# Designing a minibinder against barstar

The target is barstar, the ribonuclease (barnase) inhibitor, from Butyrivibrio.

Target sequence: MEKVFYIDLSGIKSKEEFHNALERELPLPEYYGGNLDALYDVLTDVSDEWNIIFYNSSDLKLGMEKYFSSFEKLCRNVTRENECVRIRIYP

Starting binder sequence: MSEIERAIDELERELGSKYRRFFRLMRRFVRRAKIYSREYLKKRAEYLFRKWREYVRSVEDEEDGRKLLELTEKLKEYIKREYGLEDLQ

Structure prediction before any mutation:
């Protein structure tokens, strides 16, 4: 059964705010530590069909360019490793 | 290649591609286990073993389910031994 998640990235100015947004919209397990390694673990562990749509990403990309690049790499790695997870990132 | 990785590979060869995702997740967990603190590893392992046992109980072929459960418990004992996690449930 496919689940669709919409994650609004507007107004995010820190790593903490980024992960708070994820925690609001995704059913993250209790071990979630609020960092990209933990996010990778969660997303590669998913066995249900998940479709995750990140949007309003332009400000995050501009304001946290290196972190956003790391996040993009993570998403590519997840979709390569786990066919159950689809990720789209929109400006 | 660790003893547990060989056990995972061996059972996958026996059962075929029907449970490929289950085996892939186990291998990935084993490979990443050494990266994390004991505290994080314990929490993540307890979550995954719970989810894997739920999956195994849902497997329609009872004999396959039994073998997958045996492997899951073997992996648990391996993690306990390798990382000193005596309290791992």
């Amino acid at each position: 059964m496919e689940k669709v998640f919409y994650i609004d990235l507007s107004g995010i100015k820190s790593k903490e705010e980024f992960h708070n947004a994820l925690e609001r919209e995704l059913p993250l397990p209790e071990y979630y530590g609020g960092n990209l390694d933990a996010l990778y673990d969660v997303l590669t562990d998913v066995s249900d069909e998940w479709n995750i749509i990140f949007y309003n990403s332009s400000d995050l990309k501009l304001g946290m360019e290196k972190y956003f690049s790391s996040f993009e790499k993570l998403c590519r790695n997840v979709t390569r490793e786990n066919e159950c997870v689809r990720i789209r990132i929109y400006p | 290649m660790s003893e547990i990785e060989r056990a995972i590979d061996e059972l996958e060869r026996e059962l075929g591609s029907k449970y490929r995702r289950f085996f892939r997740l186990m291998r990935r967990f084993v490979r990443r286990a050494k990266i994390y603190s004991r505290e994080y590893l314990k929490k993540r392992a307890e979550y995954l073993f719970r989810k894997w046992r739920e999956y195994v109980r849902s497997v329609e072929d009872e004999e396959d389910g039994r073998k997958l459960l045996e492997l899951t418990e073997k992996l648990k004992e391996y993690i306990k031994r390798e990382y000193g996690l005596e309290d791992l449930q």

All structures here are computed, and every effect on binding is an estimate drawn from them, untested by experiment.

## Helix 2 and the target's T44 to S47 stretch

In the starting binder, L25 grazes target T44 and D45, while R28 packs against and hydrogen-bonds to target T44. What happens to binding with L25I+R28T?

Prediction: It improves, and this variant becomes the running best. T28 hydrogen-bonds to target E81, binder R24 to the backbone of target T44, and binder R32 gains a salt bridge with target D37. Some packing on target C84 and D45 is lost. The shorter T28 may make room for R24, though neither substitution is tested alone.

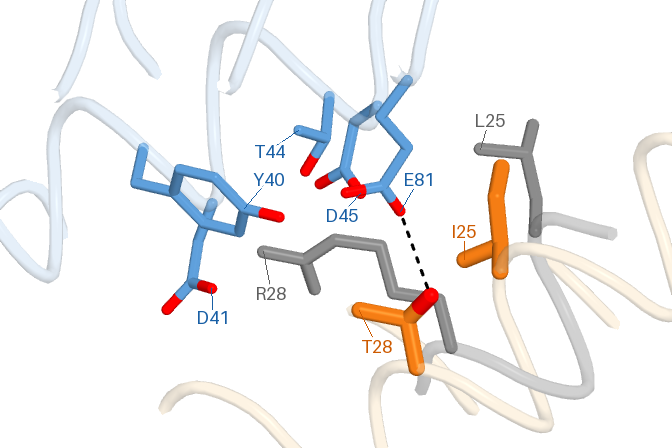
L25I+R28T near target Y40, D41, T44, D45 and E81, with old side chains gray, new ones orange and target residues blue. Dashes in these pictures mark polar contacts in a single prediction; some don't hold up in repeat predictions, and the text doesn't count them.

Binder R21 hydrogen-bonds to the backbone of target V46 and rests against S47. Does R21N reduce affinity for the target?

Prediction: No, affinity seems to increase greatly, and R21N is carried forward. N21 still touches target S47, while binder R24 takes over the bond to V46 and both packs against and hydrogen-bonds to target N82. The two arginines may have been competing for one site.

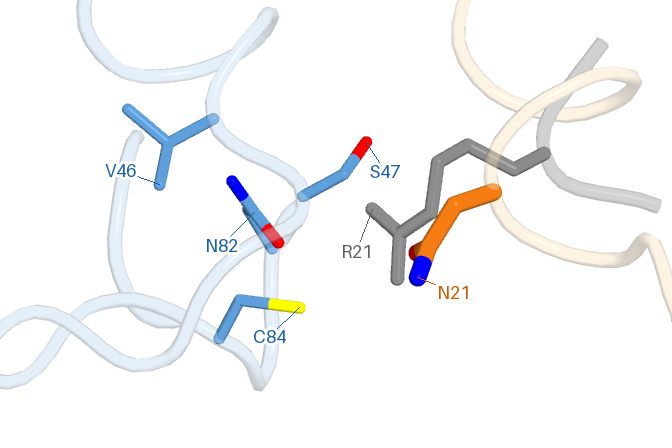
R21N beside target V46, S47, N82 and C84.

## Around the target's D41 and Y31

Y36, in a binder loop, lies against target D41 and hydrogen-bonds to it. Would Y36F help or hurt the interaction?

Prediction: Hurt, badly, so Y36 stays. The variant has no reliably modeled placement on the target. Phenylalanine lacks only the hydroxyl, which suggests that the D41 carboxylate needs a polar partner here.

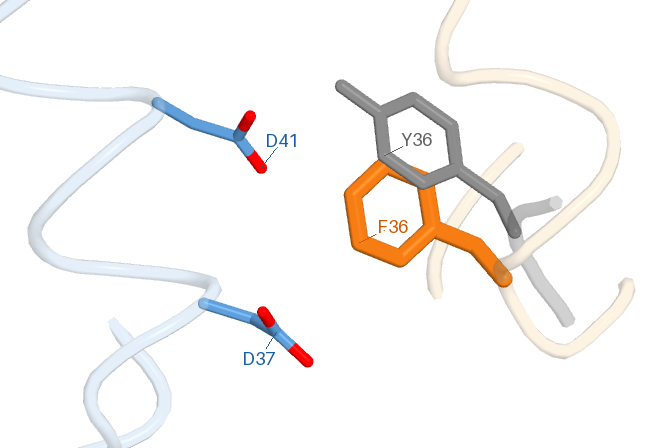
Y36F with target D37 and D41.

On binder helix 2, R32 leans on target Y40 and forms a salt bridge with D41. On helix 3, the binder's own Y40 touches target Y31 and hydrogen-bonds to D41. What happens to binding with R32Y+Y40I?

Prediction: It gets much weaker, and the pair is dropped. No trustworthy bound arrangement emerges. Removing a positive charge and a hydroxyl from around target D41 is a plausible cause, but their shares cannot be separated.

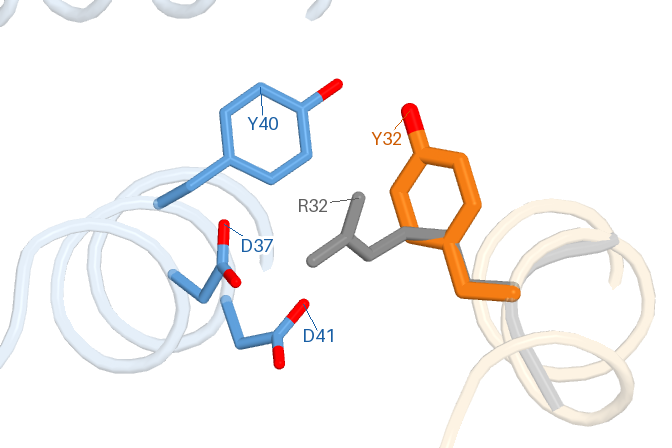
R32Y overlaid on the earlier design's pose, near target D37, Y40 and D41.

Binder R31, on helix 2, only brushes target Y40 and E81, and K43, on helix 3, lies against target Y31. Does R31Y+K43F reduce affinity?

Prediction: Yes, affinity seems to fall sharply, and the running best stands. Y31 of the binder finds no lasting contact, and F43 scarcely reaches the target's Y31. Both substitutions remove positive charge, which may matter beside this acidic surface.

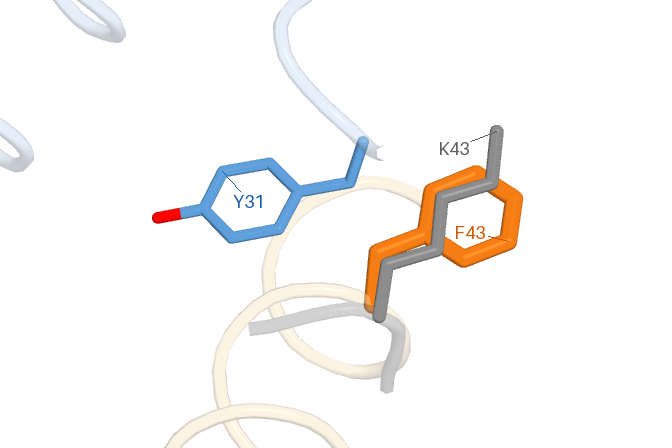
K43F next to target Y31.

Binder I25 sits against target D45, while binder Y40 contacts target Y31 and D41. Would I25L+Y40M help or hurt?

Prediction: Hurt, by a wide margin, and neither is kept. The binder's position becomes uncertain. Leucine at 25 supports an interface in the starting design, so suspicion falls more on losing the tyrosine's ring and hydroxyl, although this pair cannot prove it.

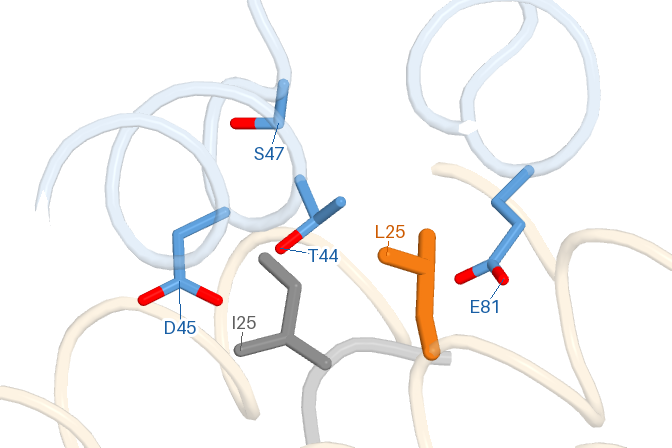
I25L among target T44, D45, S47 and E81.

## The target's D45 and the flanking contacts

Binder R31 lightly touches target Y40 and E81, and L48, on helix 3, just reaches target D45. What happens to binding if we go with R31K+L48V?

Prediction: It gets far weaker, so the variant is set aside. K31 keeps the charge but holds no steady contact, and V48 still skims D45. Binder Y47 gains packing on target E30, but binder N21 leaves target S47 and binder R24 loses its bond to target V46. The helices may sit slightly differently.

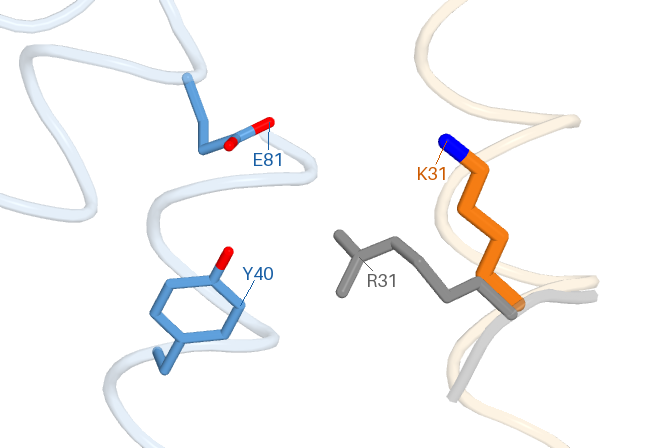
R31K with target Y40 and E81.

Does L48V alone, changing only that marginal contact with target D45, reduce affinity?

Prediction: Yes, affinity seems to drop steeply, and L48 stays. V48 still grazes D45, and binder N21 again loses target S47. This substitution could thus account for the previous result, without clearing R31K. The contacts hardly explain so large a loss; the smaller, β-branched valine may support helix 3 poorly.

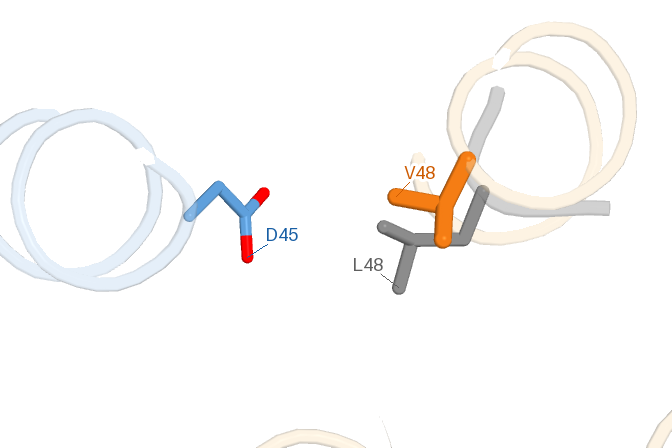
L48V beside target D45.

On binder helix 2, I25 presses on target D45, while M26 has no regular target partner. Would I25K+M26R help or hurt?

Prediction: Hurt, severely, and the running best is unchanged. K25 keeps the packing and hydrogen-bonds to target S47 and the D45 backbone, while R26 stays unengaged. Binder T28 and R32 add contacts with target E81 and D37, respectively. However, binder N21 loses S47 and binder R24 loses V46, so the lysine may displace better interactions than it makes. R26 could also disturb the fold.

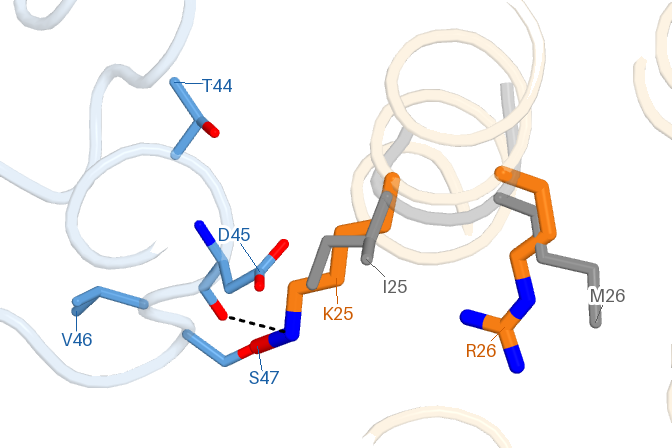
I25K+M26R near target T44, D45, V46 and S47.

On binder helix 3, R44 forms salt bridges with target D41 and D45 and hydrogen-bonds to Y31, while Y47 covers target P29 and Y31. What happens to binding with R44Q+Y47M?

Prediction: It weakens greatly, and both are discarded. The complex cannot be modeled with confidence. Neutral glutamine cannot form salt bridges and methionine offers no flat ring, so either loss could be responsible.

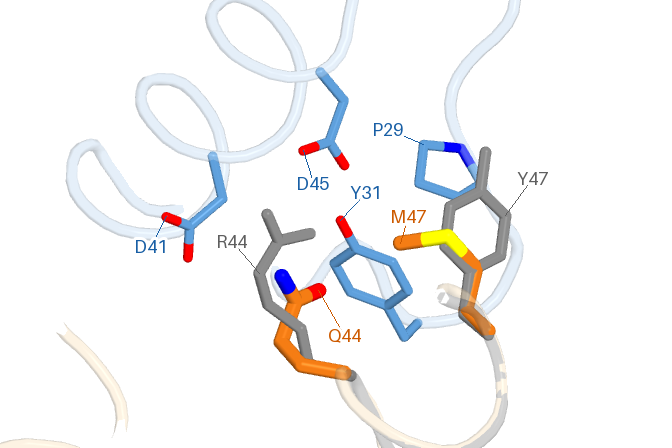
R44Q+Y47M superimposed on the earlier design's pose, with target P29, Y31, D41 and D45.

Binder R31 skims target Y40 and E81, whereas binder R44 spans target D41 and D45. Does R31I+R44F reduce affinity?

Prediction: Yes, it seems to decrease dramatically, so both arginines remain. No dependable binding position is found. A hydrophobic ring would probably leave the target's aspartates poorly compensated, and R31I removes further charge.

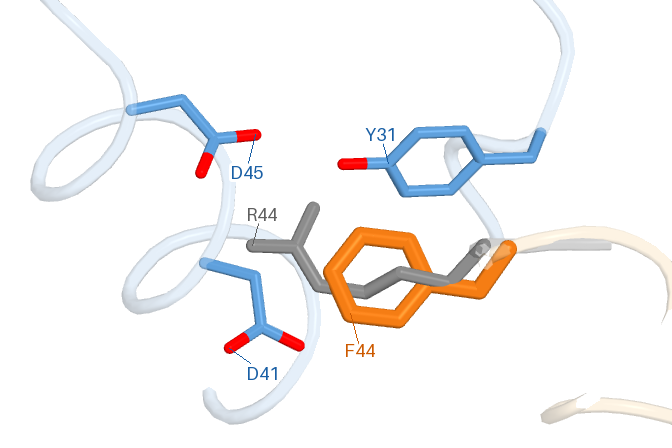
R44F placed on the earlier design's pose, with target Y31, D41 and D45.

Along helix 3 from that aspartate-bridging R44, binder R50 makes glancing contact with target E30. Would R44M+R50E help or hurt?

Prediction: Hurt, heavily, and the pair is not adopted. The bound arrangement is again unresolved. Methionine offers length without charge, and E50 may be repelled by target E30.

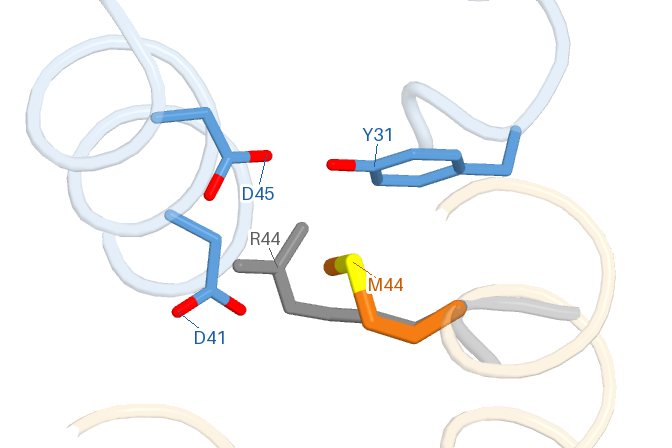
R44M overlaid on the earlier design's pose, beside target Y31, D41 and D45.

## The interface rim and the binder's loop

On binder helix 2, R20 forms a salt bridge with target E83, and N21 touches target S47. What happens to binding with R20F+N21W?

Prediction: It gets much weaker, leaving the running best in place. F20 makes no stable contact. W21 spreads across target S47, N82 and C84, but binder R24 loses its hydrogen bonds to target V46 and N82. Like the original arginine, a large residue at 21 may crowd R24, and the lost salt bridge may add to the cost.

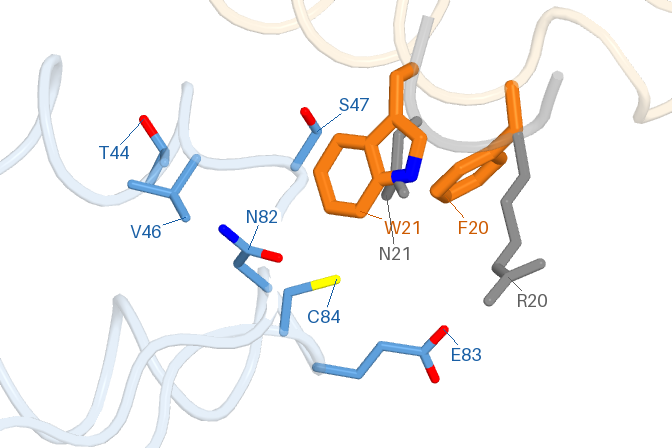
R20F+N21W with target T44, V46, S47, N82, E83 and C84.

Neither F29 on binder helix 2 nor E39 on helix 3 consistently touches the target. Does F29L+E39D reduce affinity?

Prediction: No, affinity seems to increase, making this the running best. Neither new residue engages the target. Binder L48 settles against target D45, while binder N21 loses target S47 and binder R44 loses its hydrogen bond to target Y31. These contacts do not clearly explain the gain, which may come from repacking within the binder.

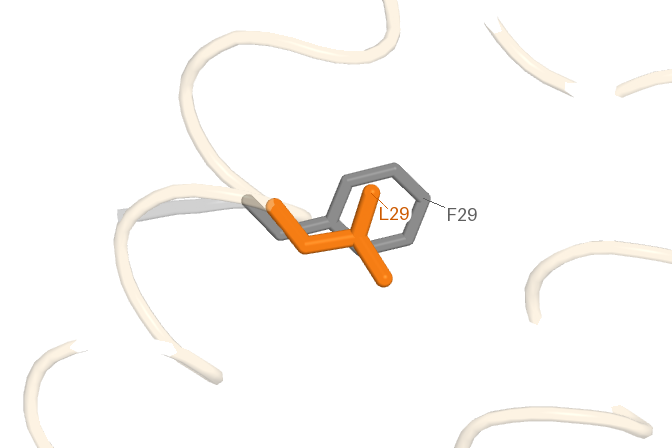
F29L, with no target residue close enough to draw.

The binder's loop residue Y36 packs against and hydrogen-bonds to target D41, while W52 on helix 3 has no persistent target contact. Would Y36K+W52F help or hurt?

Prediction: Help, and both are carried forward. K36 forms a salt bridge with D41, and F52 stays off the interface. Together with Y36F, this suggests that partnering the carboxylate matters more than having a ring, though W52F may contribute too.

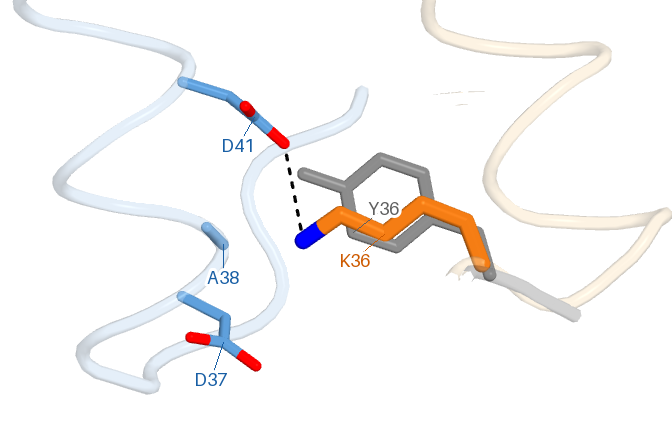
Y36K near target D37, A38 and D41.

## The contact faces of helices 2 and 3

Binder R24 hydrogen-bonds to target N82 and the backbone of T44 and V46, while binder R44 pairs with target D41 and D45. What happens to binding with R24S+R44E?

Prediction: It becomes far weaker, and the variant is dropped. No convincing complex is modeled. Serine is probably too short to reach the same partners, and glutamate would face two like charges.

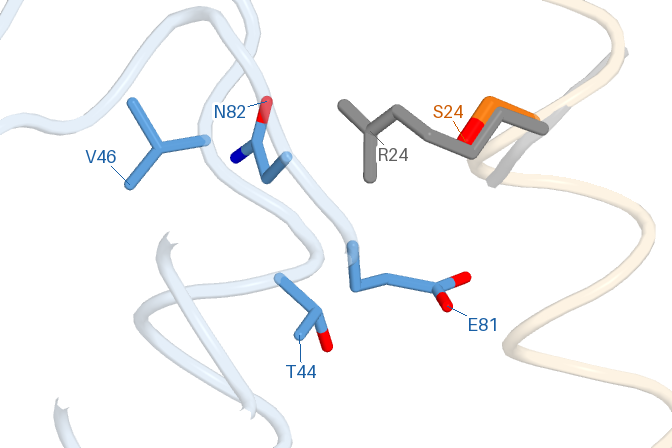
R24S superimposed on the earlier design's pose, with target T44, V46, E81 and N82.

Binder R24 holds target T44, V46 and N82, and binder L48 now rests on target D45. Does R24F+L48I reduce affinity?

Prediction: Yes, it seems to decline sharply, so neither is retained. The binder cannot be placed reliably. Phenylalanine's side chain cannot donate arginine's hydrogen bonds, and isoleucine, β-branched like valine, may also suit position 48 poorly.

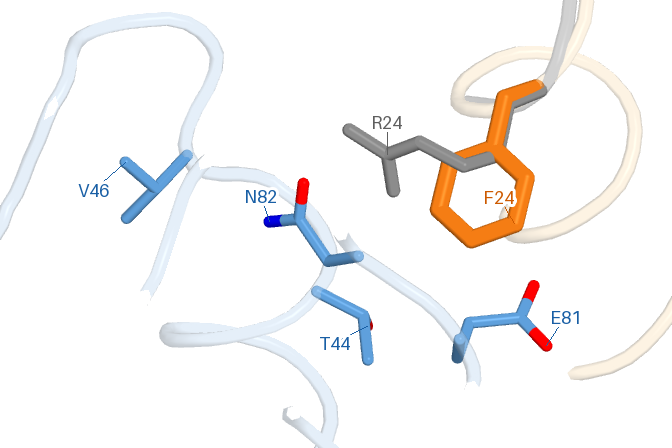
R24F placed on the earlier design's pose, near target T44, V46, E81 and N82.

Binder Y40 nestles against target Y31 and A38 and hydrogen-bonds to D41, while binder K43 also lies along target Y31. Would Y40A+K43V help or hurt?

Prediction: Hurt, greatly, and the running best holds. The modeled placement is too uncertain to read contacts from. Shortening both side chains likely uncovers target Y31 and deprives D41 of a partner.

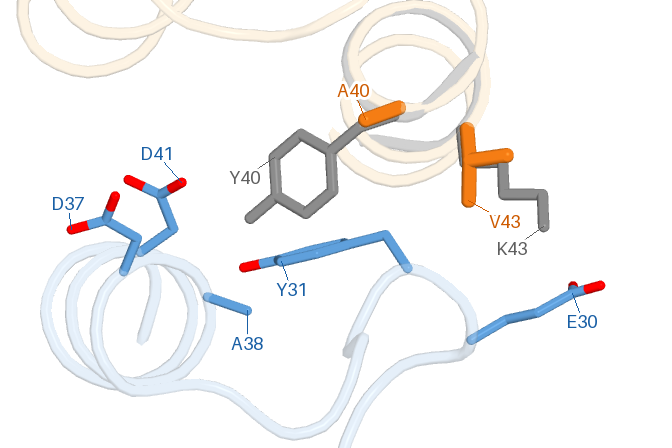
Y40A+K43V overlaid on the earlier design's pose, with target E30, Y31, D37, A38 and D41.

## What this target wants from a binder

The best design overall carries R21N+L25I+R28T+F29L+Y36K+E39D+W52F. It is predicted to bind far better than the start, with a confidently modeled interface.

Final binder sequence: MSEIERAIDELERELGSKYRNFFRIMRTLVRRAKIKSRDYLKKRAEYLFRKFREYVRSVEDEEDGRKLLELTEKLKEYIKREYGLEDLQ

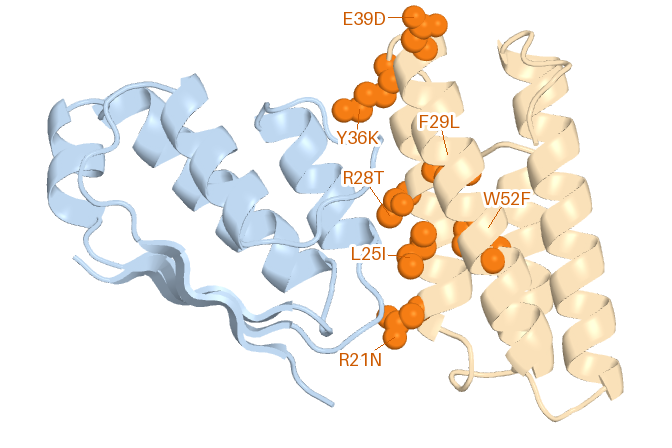
The final complex, with the target pale blue, the binder pale orange and side chains that differ from the start as orange spheres.

The predictions favor positive charges and hydrogen-bond donors around the target's acidic helix. Binder R32, K36 and R44 form salt bridges with target D41, and R44 also reaches D45. Binder Y40 adds a hydroxyl for D41 and joins K43 and Y47 in covering target Y31, with Y47 extending to target P29. Aliphatic I25 and L48 on the binder pack against target D45.

Toward the target's loops, the predictions favor arginine at binder 24 to reach target T44, V46 and N82, with a compact neighbor at 21. Binder R20 pairs with target E83.

They disfavor phenylalanine at binder 36 and valine at 48, each tested alone. Paired substitutions also argue against bulk at 21, replacing binder R24, Y40 or R44, and stripping positive charge from the rim. Extra contacts are not in themselves a predicted gain, particularly when they cost R24 its hydrogen bonds.